Q: How does a binder grip a site made mostly of loops, where greasy side chains lie among charged ones and exposed backbone? The target is an archaeal PRC-barrel domain-containing protein, possibly just one domain of it.

Target: MAIFSNEIFGRDVVDSHNEKLGEIRDFVIDKLSGSVTQIVVKLEANLDPGMLPWEYHNGLLNIPIDDVSRISNRIHLRK

Starting nanobody: QVQLVESGGALVQPGGSLRLSCAASGFTSGFGIMRWYRQAPGKEREWVAGINIVYGIIKYEDSVKGRFTISRDDARNTVYLQMNSLKPEDTAVYYCAKSRRYTGPDDPDYWGQGTQVTVSS

Backbone model:
Amino acid sequence: MAIFSNEIFGRDVVDSHNEKLGEIRDFVIDKLSGSVTQIVVKLEANLDPGMLPWEYHNGLLNIPIDDVSRISNRIHLRK
Amino acid sequence: QVQLVESGGALVQPGGSLRLSCAASGFTSGFGIMRWYRQAPGKEREWVAGINIVYGIIKYEDSVKGRFTISRDDARNTVYLQMNSLKPEDTAVYYCAKSRRYTGPDDPDYWGQGTQVTVSS
């Protein structure tokens, strides 16, 4: 199954227990392969990026695409 | 019935060590952040250490770095605080708390009852 990027942006990103981490804002695409390698997530206010395993800069998390388990009306992470 | 139960508090001399335990029951496994706090008489409760249960990420408050170690035993749903080189200013009631969200230290969802640690001659 496939989905268009304009249908995804702004969807909630949740962990495996449906706890919201933030909203997807962008994809990172490798220019050599054309593959999506990461999602860019606007982190929820009051969450502590220092307690999360992902790169954080200016309110945004970079989450490897391999950490995404499925996409529904929300983006589900494996853990 | 969600519960957090602290144990291990005692009276010790300066320079001594204690290990606190926080046993969790009634939770689904392994999610969120477990934190230790302390409250000295007449002071506000302050954060001491935290562990993200899912990713194993650990942080400490600056005054306890190098002296305190947080760890866990997932089989027993228990988080520990090993306290070494104890000082009189470490005297407090120590609490554990759990958050279901990956929030900062101001907003835990569940609290234990506390265990008294007294560091005195």

A: It has to cover the greasy parts while leaving polar groups with partners. Numbering sequentially along each chain, not by an antibody scheme, the nanobody's CDR1 meets target H17 and M51, CDR2 covers target G50 to W54 and K79, and CDR3 reaches target D15, L21 and the loop around L47. Every structure and binding change here is computed, and none is confirmed by measurement.

Q: Is the CDR1 swap F31Y neutral as far as binding goes?

A: No, it's predicted to be beneficial, and this mutant becomes the working design. Either ring rests against target H17. The added hydroxyl may suit the polar surroundings, though the contact itself is unchanged.

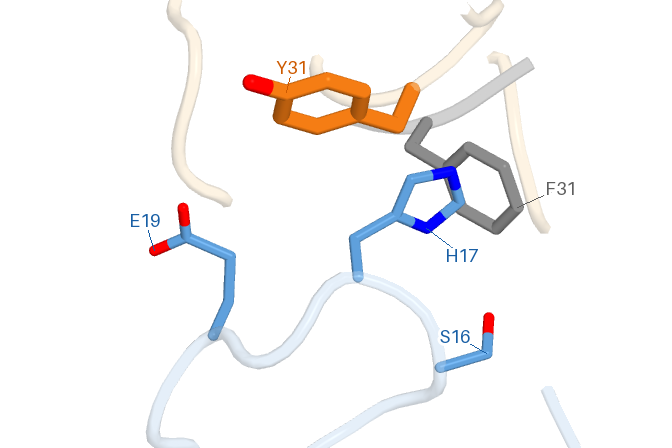
F31Y, with the old side chain gray, the new one orange, and target S16, H17 and E19 blue. Dashes in these pictures mark polar contacts in a single prediction; the discussion ignores those that don't recur across predictions.

Q: Does S29H, also in CDR1, leave binding intact?

A: Yes, essentially untouched in the prediction, so the working design keeps serine. Serine only grazes target H17 and histidine finds no lasting partner, so little seems to be at stake.

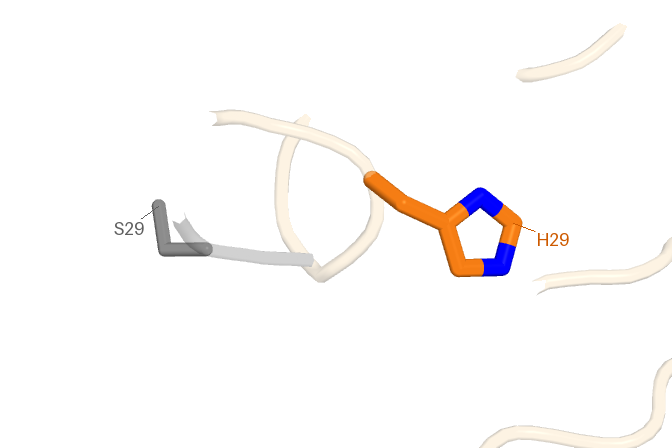
S29H, with the old binder laid onto the new pose.

Q: Would you expect Y31L to loosen the binder's hold?

A: Yes, the modelled hold loosens, and tyrosine stays. Leucine loses the contact with target H17, and binder Y55 drops a hydrogen bond to the backbone of target K79. A flat aromatic ring probably reaches the histidine better than a shorter, branched chain.

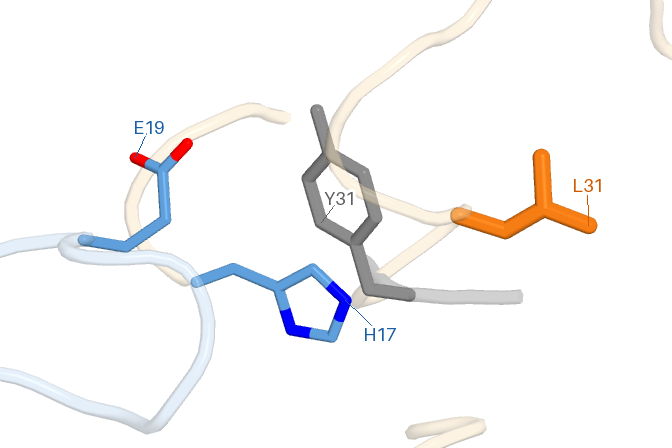
Y31L beside target H17 and E19.

Q: Is S29L a neutral change?

A: No, it brings a large predicted gain and joins the working design. Leucine gives up serine's faint touch on target H17 and makes no stable contact. Elsewhere, binder Y31 gains packing against target D15, while binder Y102 loses its hydrogen bond to that residue. These shifts don't explain so large a gain; an effect on CDR1's shape is one possibility.

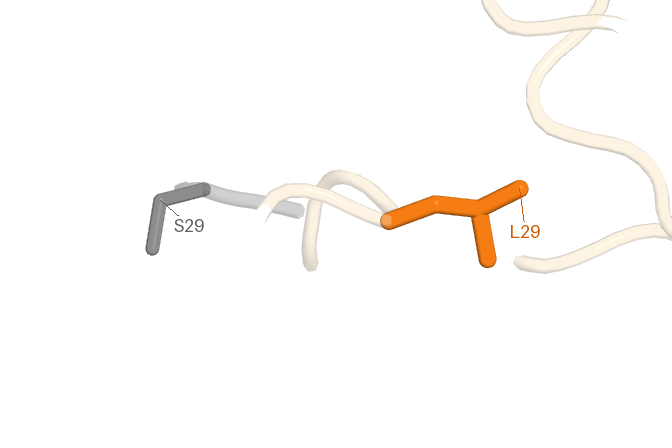
S29L, with the old binder superimposed on the new pose.

Q: Does T103L, in CDR3, leave binding intact?

A: No, it impairs predicted binding and is dropped. Both side chains lie against target N46. Binder G104 gains a backbone hydrogen bond there, but binder R101 trades a salt bridge with target E19 for simple packing, which may be the cost.

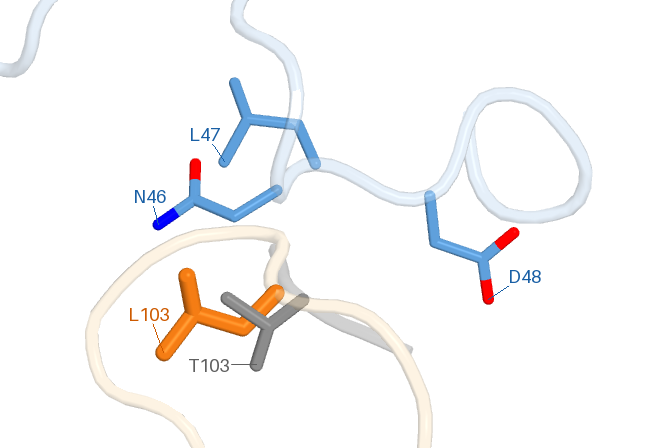
T103L beside target N46, L47 and D48.

Q: Would you expect I57V, in CDR2, to loosen the hold?

A: No, the computed hold tightens, and the swap is carried forward. Valine covers target M51, L52 and P53 just as isoleucine does. The smaller branched side chain perhaps fits this hydrophobic stretch more comfortably. Binder R101 also picks up packing against target E19.

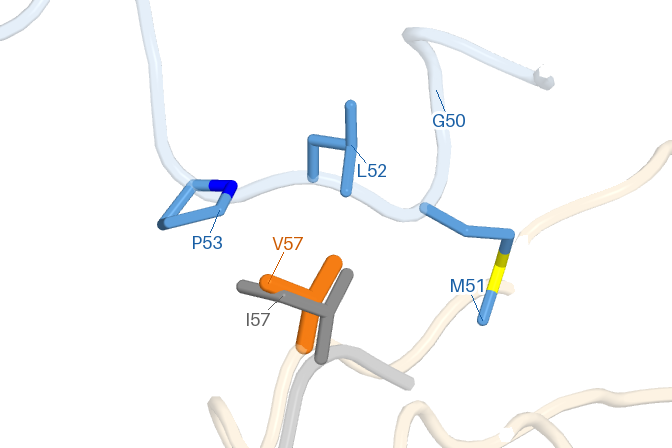
I57V against target G50, M51, L52 and P53.

Q: Is the nearby V54R neutral for binding?

A: No, it's predicted to be detrimental, so valine stays. Both residues lean on target K79, but arginine puts a long, positively charged chain beside a lysine, plausibly a poorer match than a compact nonpolar one.

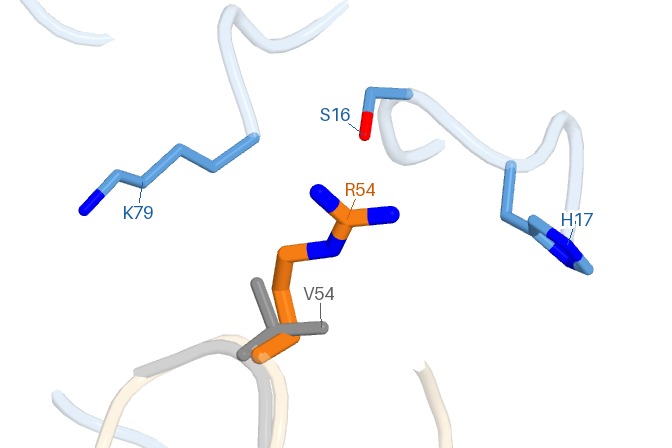
V54R near target S16, H17 and K79.

Q: Does binding survive G50L in the binder's CDR2?

A: No, predicted binding is severely impaired, and the mutant is set aside. The glycine just brushes target M51, and with leucine the complex has no reliable arrangement. There may be no room for a side chain, but the specific contacts can't be read.

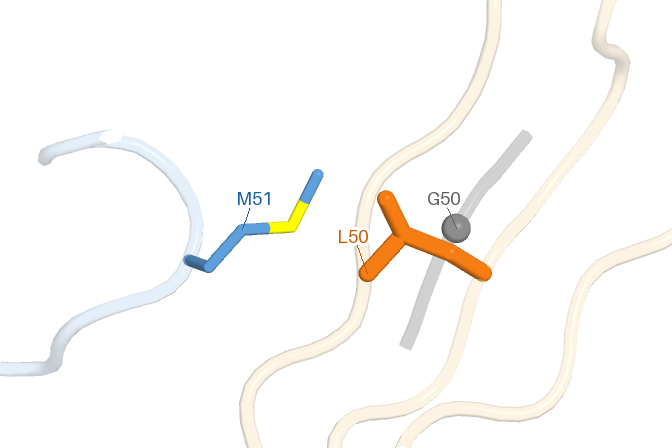
Binder G50L beside target M51.

Q: Would you expect D109N, in CDR3, to weaken the grip?

A: No, the expected grip is about the same, and aspartate stays. Neither residue engages the target consistently, so this charge appears to matter little.

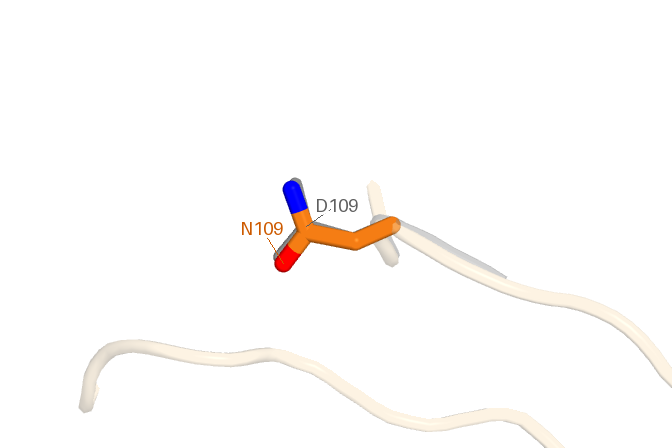
Close-up of D109N in the binder.

Q: Is V54E a neutral change?

A: No, it's computed to be detrimental and isn't kept. Glutamate touches target K79 as valine does, but forms no salt bridge. Since both charges fare worse here, repulsion alone can't be the explanation. The position more likely prefers a small nonpolar group against the lysine's hydrocarbon stem.

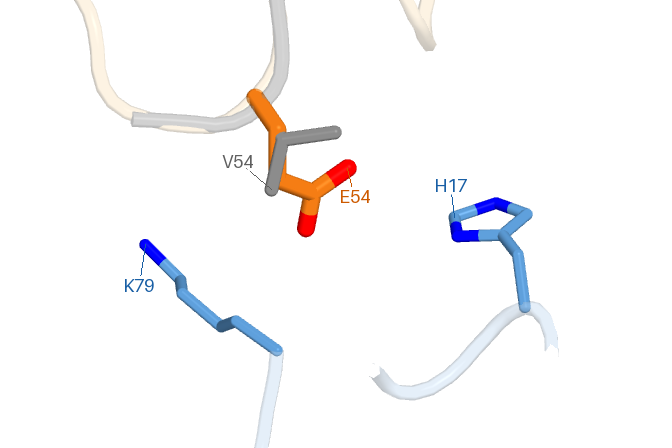
V54E near target H17 and K79.

Q: Does Y102P, in CDR3, leave binding intact?

A: No, the predicted damage is large, so tyrosine stays. Proline keeps the backbone hydrogen bond with target D48 and contact with target L52, but touches target L47 in place of L21. Binder R35 also loses its salt bridge to target D48. Removing the broad ring and constraining the backbone could both contribute.

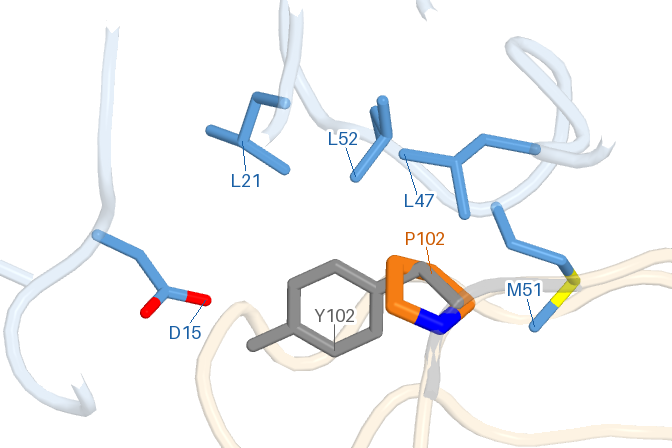
Y102P among target D15, L21, L47, M51 and L52.

Q: Would you expect I51M, in the binder's CDR2, to loosen its hold?

A: No, the modelled hold is essentially unchanged, and isoleucine remains. Either residue only skims the target's M51, so exchanging one hydrophobic chain for another probably alters little at the interface.

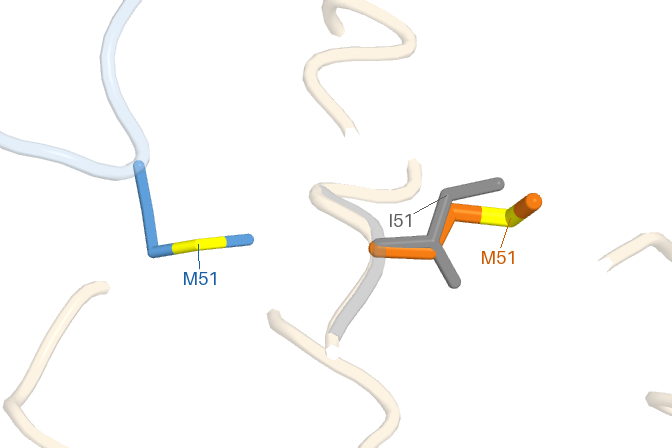
Binder I51M near target M51.

Q: Is N52S, next along CDR2, neutral?

A: No, it's predicted to hurt, and asparagine is retained. Serine still hydrogen-bonds to the backbone of target M51 and adds packing there, but binder Y102 loses touch with target L21. Making the bond with a shorter side chain may shift how the binder sits.

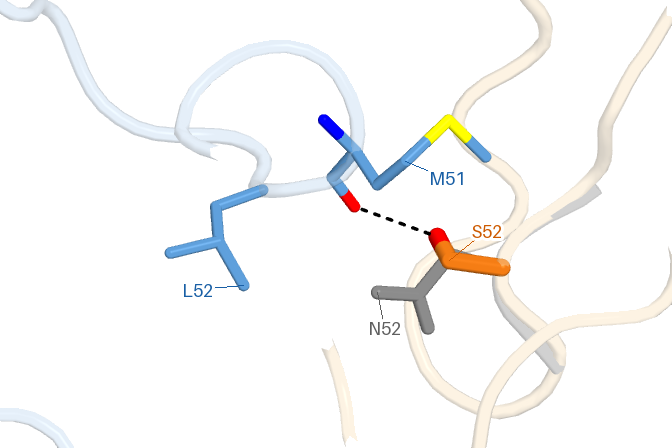
N52S beside target M51 and L52.

Q: Does I51R leave binding intact?

A: Yes, predicted binding hardly moves, and the working design stays as it is. Arginine, like isoleucine, makes only glancing contact with target M51. Tolerating even a charge suggests that this side chain contributes little to the interface.

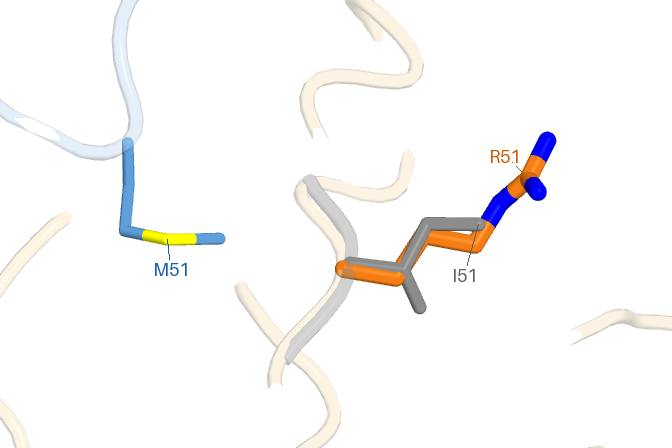
Binder I51R near target M51.

Q: Would you expect N52F to loosen the hold?

A: Yes, the computed hold loosens greatly, and the swap is rejected. Phenylalanine presses against target M51, but its ring cannot supply asparagine's hydrogen bond to that backbone. Binder Y31 also loses its contacts with target D15 and E19. New polar contacts from CDR3 apparently don't compensate.

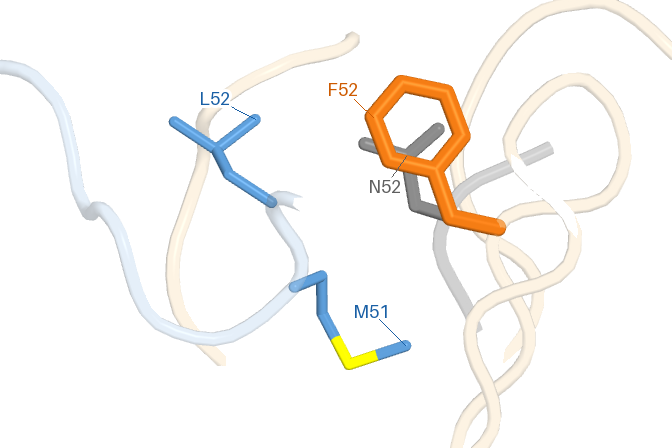
N52F beside target M51 and L52.

Q: Is G50E in the binder a neutral change?

A: No, it's predicted to be highly detrimental, and glycine stays. Its light contact with target M51 gives way to a complex that can't be placed with confidence. With both a greasy and a charged replacement failing, lack of space is the likelier cause.

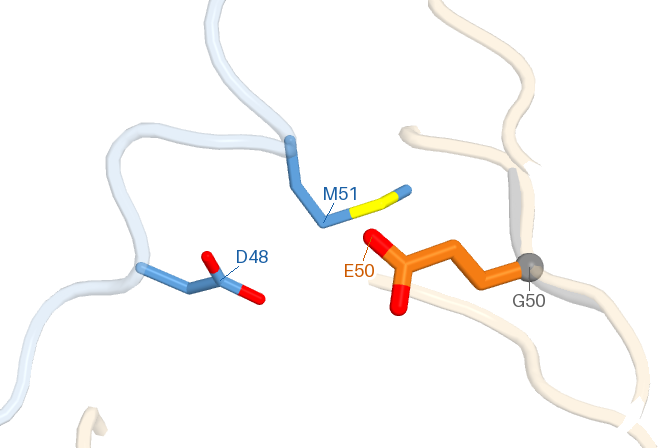
Binder G50E laid onto the earlier design's pose, with target D48 and M51.

Q: Does Y102F leave binding intact?

A: Yes, it's about the same in the prediction, so tyrosine is kept. Phenylalanine preserves the packing against target L21 and L52 and the backbone hydrogen bond with target D48. The ring seems to matter more than its hydroxyl.

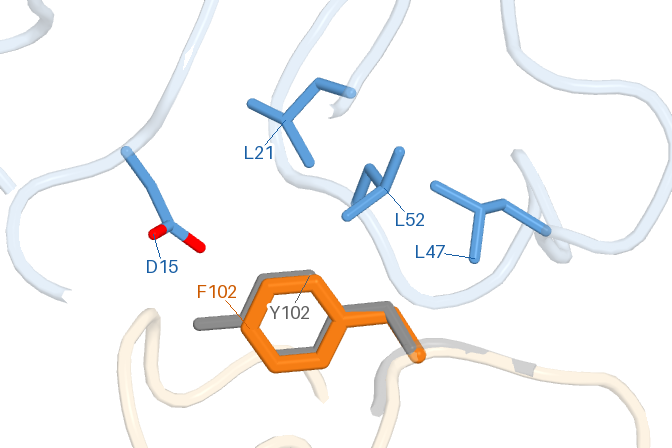
Y102F among target D15, L21, L47 and L52.

Q: Would you expect R35N, in CDR1, to weaken the grip?

A: Yes, the modelled grip weakens, so arginine stays. It forms a salt bridge with target D48, whereas asparagine makes no lasting contact, presumably lacking both the reach and the charge.

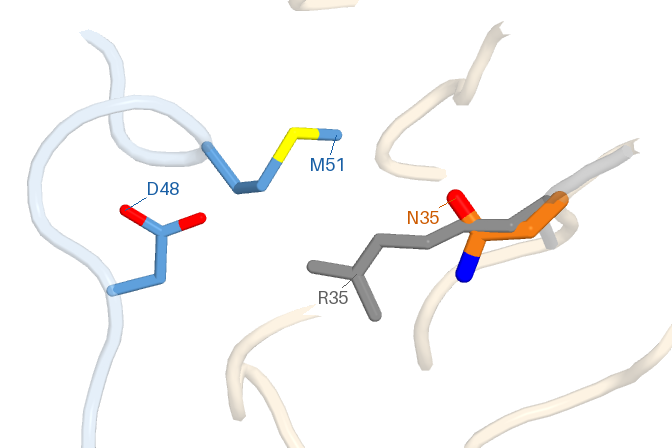
R35N near target D48 and M51.

Q: Is T103L neutral now that the working design carries I57V?

A: No, it's again predicted to be detrimental and is left out. Threonine lightly brushes target N46, L47 and D48. Leucine settles against target N46, and binder G104 gains a backbone hydrogen bond to that residue. These contacts don't explain the result, and no salt bridge is lost this time, so that earlier loss can't be the general reason.

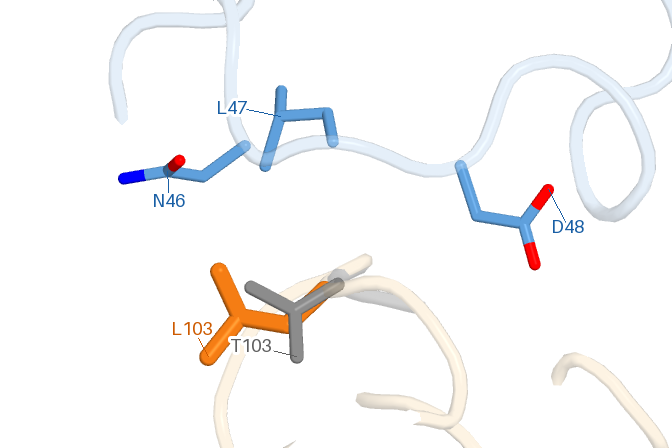
T103L with target N46, L47 and D48.

Q: Which design comes out best overall?

A: The one carrying S29L+F31Y+I57V. Its predicted binding is far better than the starting nanobody's, and its interface is modelled with confidence.

Its sequence: QVQLVESGGALVQPGGSLRLSCAASGFTLGYGIMRWYRQAPGKEREWVAGINIVYGVIKYEDSVKGRFTISRDDARNTVYLQMNSLKPEDTAVYYCAKSRRYTGPDDPDYWGQGTQVTVSS

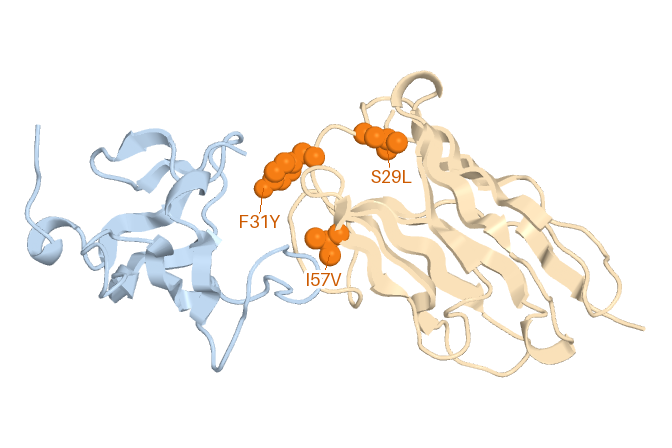
The whole final complex, with the target pale blue, the binder pale orange, and the side chains changed by S29L+F31Y+I57V as orange spheres.

Q: So what does this target want from a binder?

A: The predictions favor nonpolar cover over the target's M51 to W54 loop, supplied by binder I33, Y55 and V57, with compact V54 against target K79. They also favor aromatic rings: tyrosine at binder position 31, which meets target H17 and E19 and hydrogen-bonds to target D15, and tyrosine or phenylalanine at 102, over target L21 and L52. The polar anchors are binder N52, bonded to the backbone of target M51, and binder R35, paired with target D48. Leucine at binder position 29 and threonine at 103 are preferred for reasons the contacts leave open, while 51 and 109 tolerate the swaps tried.

On the binder, the predictions argue against bulk at 50, either charge at 54, losing the ring at 31 or 102, and replacing N52 or R35.